A helical minibinder against an actinomycete DUF3800 protein

The binder covers a surface formed by neighbouring helices of the target, a DUF3800 domain-containing protein from Actinomycetes, together with residues near both ends of its chain. This surface mixes nonpolar side chains with histidines and charged groups, and the 67-residue binder lays two helices across it.

Target sequence: MTPLSWDPTPGAHIYVDESTAGDYLLMGAVVASADAPQMRSVMRGLLLPGSRSLHMRKEQKRAATILSTVVGLGPKVAIFRVSRTTPALDARRATVHALAELACQLRADRVVFDTIDSMSARDRAWVIEGVHLAGEPTPPFGYHHQRRHEEPLLWIPDAVGWAWARGGQHRRAVERICYLVDL

Starting binder sequence: MLTEDEKKILEFYKEAAVINKAMEEANKKAKEEGSEAAEKLLEALTEIRRQLRKRFTKFLSEAEERQ

The predicted pose of the binder on its target:
């Protein structure tokens, strides 16, 4: 299910978000660093007047436009899935391990998590565990937490995760950029 | 001096290294030669690697709960 078809993308950034609407999903949106500025500009263009960030739960009426824009930008999005019967902390640890291994495989330059203050130390520790399992003595990428309004590229995994969890036409709209990994 | 948990963690790293190398070799052969046998081997190794990661994550969670 997880093919080694992920080519190394030196300098890639990975933007991370979770979805807990059904099974536990951790999305890693892979963005080439050279494309990041343009992609940020496009994503900021989706904001309604007065908004500082995009969150699909609040934007459902515009879903088709937002998803079409994200798919058109063409990031590859890994979706790490764990059954909803697994406790949430265990599921996050497992998916963060898999994400860290992907980051090593890709030779990513940085990994960016949406900020959750109570989880920052755990996320970092779990990234390191996955890096060690991948055979690296230290993370070969920068590790960051950013708030949504600081980094529009975090809106990409949010949109894709929402669409995937919702299923039906929304999942179909994003499927061609998604790579599901069952854990 | 290594604790029992630290010894087990090193065993996970050694097992992962062996599997990672085998997958790398199988992937190279599959891509360069179009070998169906190498593709099937890579698929099997991928499943083995997935199970290794599951055991690793579970071990760490359980070790943390014992403290």
């Amino acid at each position: 299910m997880t093919p080694l078809s992920w080519d190394p993308t030196p300098g890639a950034h990975i933007y991370v978000d979770e979805s807990t609407a059904g099974d536990y999903l951790l999305m890693g949106a892979v963005v080439a660093s050279a494309d990041a500025p343009q992609m940020r500009s496009v994503m900021r263009g989706l904001l309604l007047p007065g908004s500082r960030s995009l969150h699909m739960r609040k934007e459902q009426k515009r879903a088709a436009t937002i998803l079409s824009t994200v798919v058109g930008l063409g990031p590859k999005v890994a979706i790490f899935r764990v059954s909803r019967t697994t406790p949430a902390l265990d599921a996050r640890r497992a998916t963060v391990h898999a994400l860290a291994e992907l980051a090593c495989q890709l030779r990513a330059d940085r990994v960016v998590f949406d900020t959750i203050d109570s989880m920052s130390a755990r996320d970092r520790a779990w990234v390191i565990e996955g890096v060690h399992l991948a055979g690296e003595p230290t993370p070969p990428f920068g590790y960051h937490h950013q708030r949504r309004h600081e980094e529009p590229l975090l809106w990409i995994p949010d949109a894709v995760g929402w669409a995937w969890a919702r299923g039906g036409q929304h999942r179909r709209a994003v499927e061609r950029i998604c790579y599901l990994v069952d854990l | 001096m290594l604790t029992e948990d630290e010894k087990k963690i090193l065993e996970f790293y050694k097992e992962a290294a062996v599997i990672n190398k085998a997958m790398e070799e199988a992937n190279k052969k599959a891509k360069e030669e179009g070998s169906e046998a190498a593709e099937k081997l890579l698929e099997a190794l991928t499943e083995i690697r997935r199970q290794l990661r599951k055991r690793f994550t579970k071990f760490l969670s359980e070790a943390e709960e014992r403290q």

All structures and effects on binding described here are computed, and none has been measured. Each variant is compared with the parent, the best design up to that point.

The mutation A16I, in the binder's first helix, ranks far worse than the starting design. A16 rests against target L133, whereas with isoleucine there the binder has no reliably predicted position on the target. The space probably suits a methyl group and cannot take a larger, branched side chain.

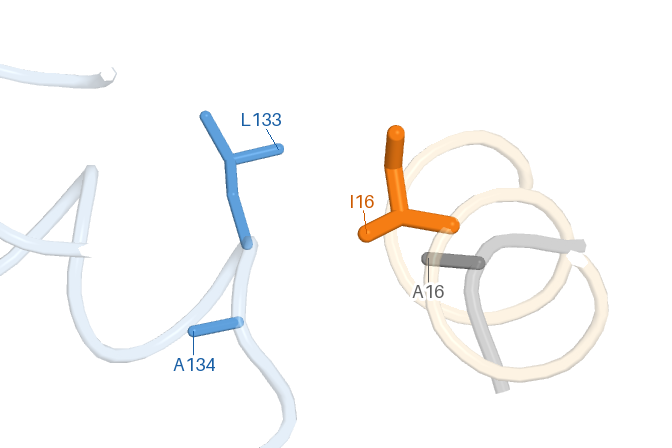
A16I beside target L133 and A134, with the old side chain in gray, the new one in orange and target residues in blue. Dashes in these pictures mark polar contacts in a single prediction; the text counts only contacts that most of the models share.

In the second helix, S61R is predicted to destabilize the complex. The serine only grazes target D90 and R93, while the arginine lies against D90 and forms a salt bridge with it. Meanwhile, binder R53 trades its contact with target L133 for one with L183. The new ion pair may not repay that rearrangement or the cost of immobilizing a long side chain.

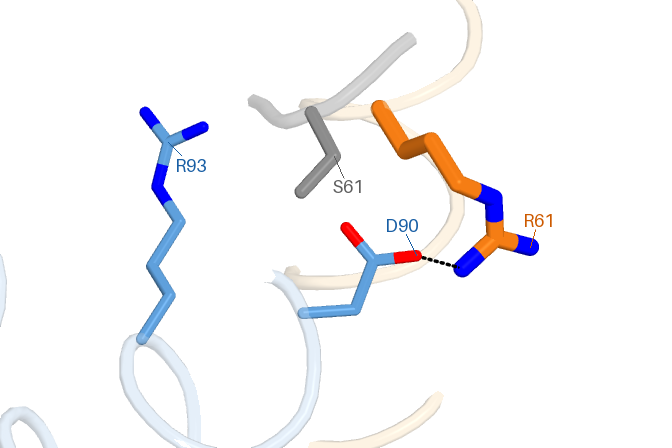
S61R with target D90 and R93.

F12A, in the first helix, is predicted to diminish binding sharply. Neither phenylalanine nor alanine makes more than glancing contact with target L133, but the effects spread. Despite some new contacts, binder Y13 loses its hydrogen bond to target H132, binder F56 leaves target E129, and binder E64 comes close to the like charge of E129. The ring may therefore support the binder's own packing, holding other side chains in place.

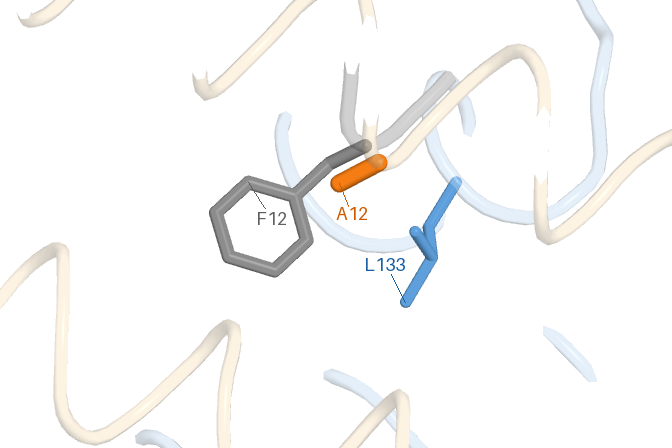
F12A with target L133.

Near the end of the second helix, E64W ranks much worse than the parent. The glutamate forms a salt bridge with target R93, and the tryptophan lies against target R122 instead. Ring packing appears to be a poor substitute for charge pairing at this end of the interface.

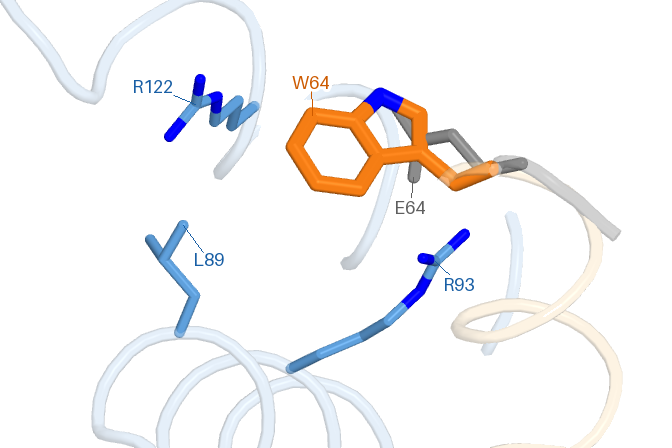
E64W with target L89, R93 and R122.

K31S is predicted to diminish binding. From the first helix, the lysine reaches target D7 to form a salt bridge, but the short, neutral serine makes no lasting contact with the target. The hydrogen bond from binder Y13 to target H132 also disappears. The lysine's length and charge plausibly help tether the target's N-terminal segment.

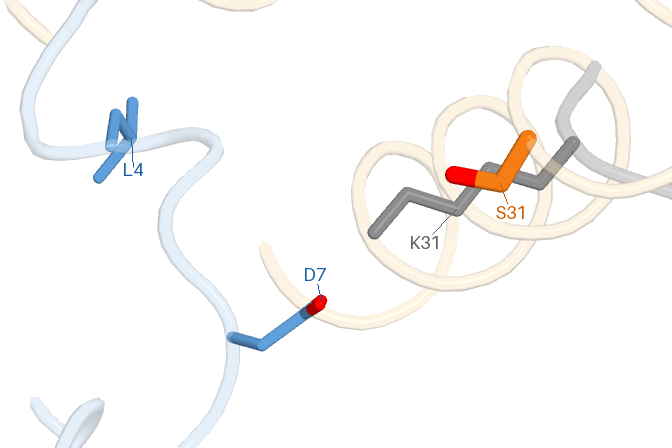
K31S with target L4 and D7.

With R53V, the complex is predicted to be greatly destabilized. In the middle of the second helix, R53 lays its hydrocarbon stem against target A98 and L133 and pairs its charged tip with E101. Valine has neither the reach nor the charge to do the same, which likely explains why the variant cannot be placed on the target with confidence.

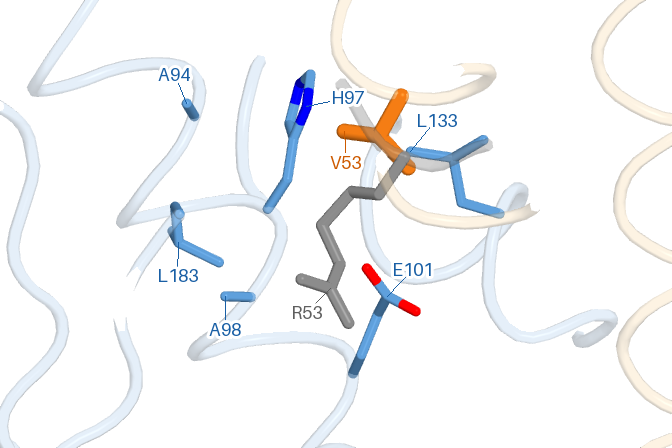
R53V with target A94, H97, A98, E101, L133 and L183.

The double mutation L42F/R50S, in the second helix, ranks better and becomes the parent. L42 touches only target L4, while the larger phenylalanine spreads over T2, L4 and S5. Binder N27 also gains packing against target S5, and binder K31 a hydrogen bond to its backbone. At position 50, the arginine merely brushes target D182 and L183, and the serine only D182. Broader coverage of the N-terminal segment is a plausible explanation, although the contributions of the two mutations cannot be separated.

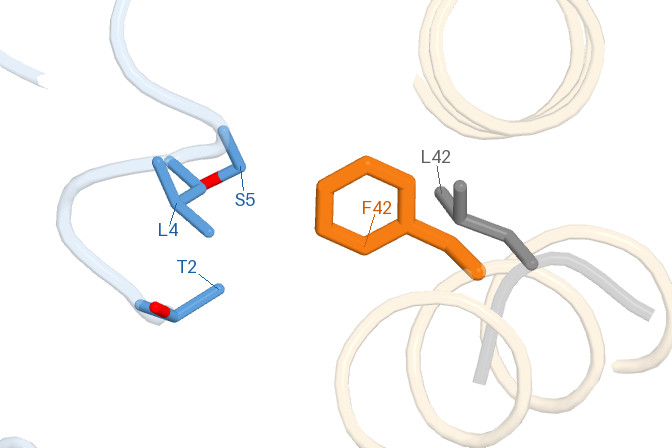
L42F with target T2, L4 and S5.

N27H, in the first helix, leaves predicted binding essentially unchanged. The asparagine lies against target S5 and hydrogen-bonds to its backbone, whereas the histidine lies against W6 and hydrogen-bonds to D7. Binder M23 and F42 also pick up target W6, but F42 releases T2 and L4, and binder K31 loses its bond to the S5 backbone. The gains and losses seem to cancel, and the parent keeps N27.

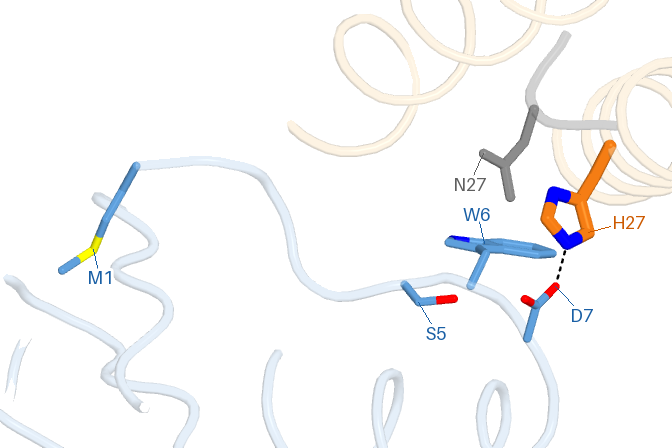
N27H with target M1, S5, W6 and D7.

Y13R is predicted to destabilize the complex severely. From the first helix, the tyrosine covers target H132 and L133. The arginine keeps H132 but extends toward G135, E136 and P137, and the binder shifts on the target. A few contacts form elsewhere, but packing is lost between binder R49 and target L133, binder N27 and target S5, and binder F42 and target T2. The aromatic ring probably helps fix the binder's position in a way a flexible, charged chain cannot.

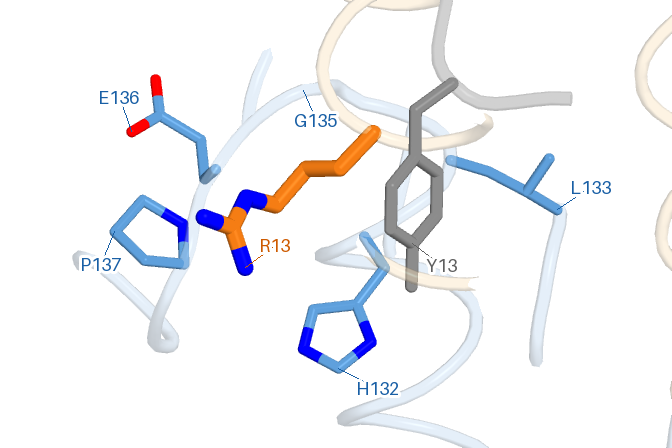
Y13R with target H132, L133, G135, E136 and P137.

F56R, in the second helix, ranks far below the parent. The phenylalanine sits among target H97, E129 and L133, and its replacement leaves no dependable model of the bound state. Although arginine could in principle pair with E129, this site appears to need a nonpolar ring, and enclosing a charge there would be costly.

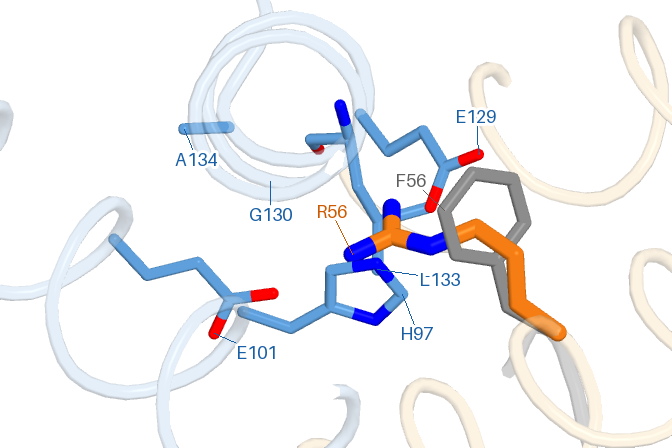
F56R, superimposed on the parent's pose, with target H97, E101, E129, G130, L133 and A134.

E64D is predicted to stabilize the complex and is carried forward. The aspartate keeps the salt bridge to target R93 with a side chain one methylene shorter. Binder S61 gains a hydrogen bond to the same arginine, while binder F42 loses contact with target T2. Unlike tryptophan, aspartate preserves the negative charge, and its shorter reach may hold R93 in a more favorable position.

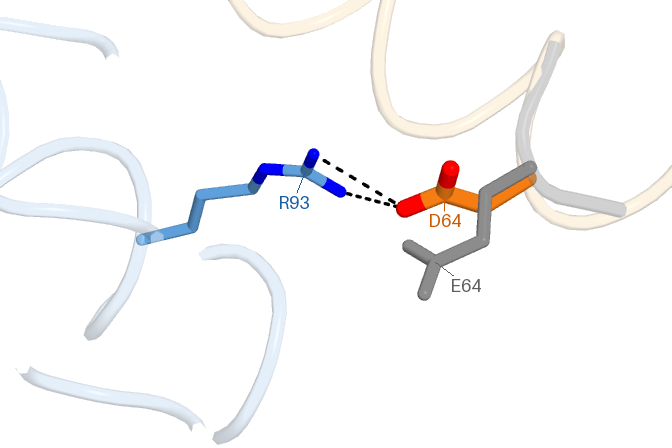
E64D with target R93.

Together, R49T/R53H are predicted to diminish binding greatly. Both arginines of the parent form salt bridges with target E101. R49 also lies against target L133 and hydrogen-bonds to its backbone, while R53 covers H97, A98 and L133. With threonine and histidine, which are shorter and largely uncharged, no binding arrangement is predicted with confidence. Leaving E101 without either partner is a likely cause, though the share due to R49T is unknown.

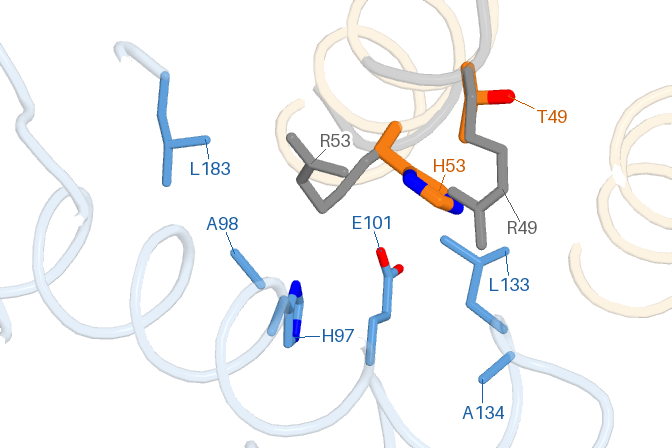
R49T/R53H, superimposed on the parent's pose, with target H97, A98, E101, L133, A134 and L183.

T57I is predicted to boost binding and joins the parent. This second-helix threonine touches target R93, A94 and H97 and hydrogen-bonds to H97. Isoleucine gives up the histidine and fits against D90, R93 and A94. Binder L60 gains packing on target R93, binder R53 reaches target L183, and binder N20 hydrogen-bonds to the backbone of target L133, while binder A16, R49 and R53 lose their packing on L133. Added nonpolar contact with the alanine and the stems of its charged neighbours may outweigh these losses.

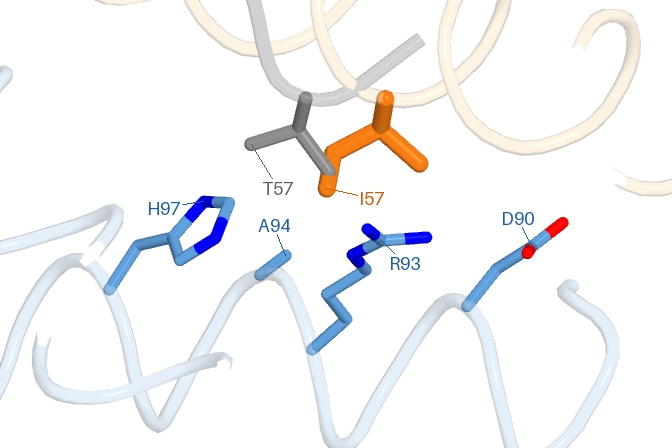
T57I with target D90, R93, A94 and H97.

One helical turn along, S61T ranks worse. The serine scarcely meets target D90, whereas the threonine hydrogen-bonds to it, so the contacts do not explain the decline. As with S61R, a new polar interaction with D90 fails to improve the design, and the serine stays.

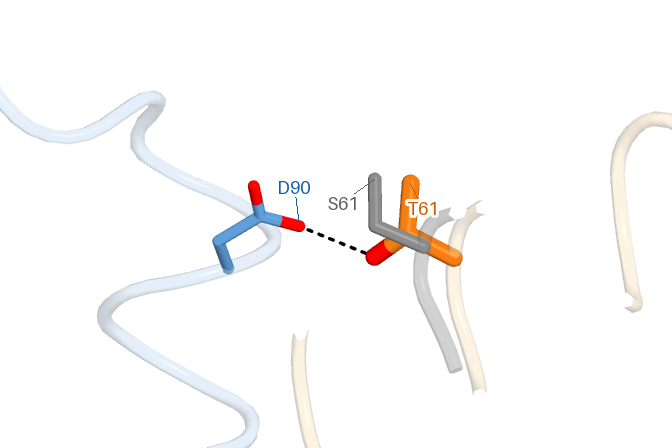
S61T with target D90.

K31L/R53E is predicted to destabilize the complex heavily. In the parent, K31 bonds to target D7 and the S5 backbone, while R53 pairs with target E101 and lies against A98 and L183. The variant has no convincing bound arrangement. Leucine cannot make the lysine's polar bonds, and glutamate would face the like charge of E101. Either mutation could contribute, since K31S and R53V each rank worse alone.

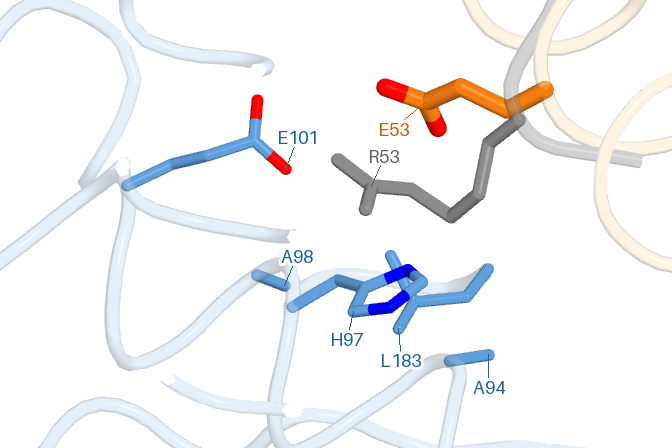
R53E, superimposed on the parent's pose, with target A94, H97, A98, E101 and L183.

The best design overall carries L42F/R50S/T57I/E64D. It ranks far better than the starting design, and its interface is predicted with confidence.

Final binder sequence: MLTEDEKKILEFYKEAAVINKAMEEANKKAKEEGSEAAEKLFEALTEIRSQLRKRFIKFLSEADERQ

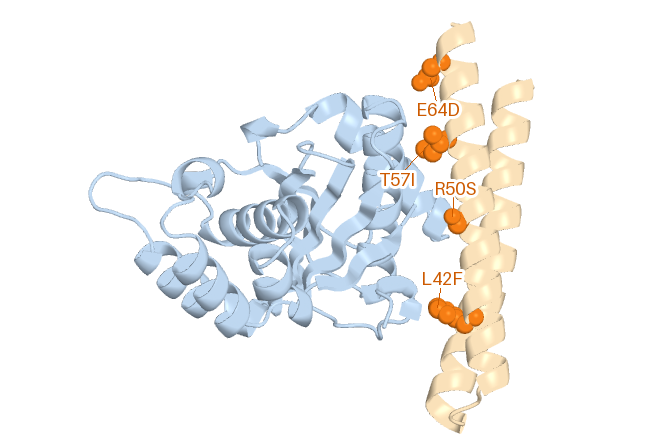
The final complex, with the target in pale blue, the binder in pale orange and the side chains that differ from the start as orange spheres.

Against this target, the predictions favor a binder that covers H97, H132 and L133 with aromatic rings, supplied by its Y13 and F56, while keeping a small residue at position 16 and the supporting ring of F12. They favor complementary charges around that core: binder R49 and R53 for target E101, binder K31 for target D7, and an acid at position 64, preferably aspartate, for target R93. Of these, R53 has the most evidence behind it, as every variant lacking it ranks far worse.

Nonpolar packing is favored at binder position 57, where isoleucine meets target A94, and possibly at position 42, where phenylalanine, tested only with R50S, covers target L4 and S5. Binder position 27 accepts asparagine or histidine. The predictions argue against bulk at binder position 16, arginine in place of the rings at 13 and 56, removal of the charges at 31, 53 and 64, and enlarging binder S61 to reach target D90.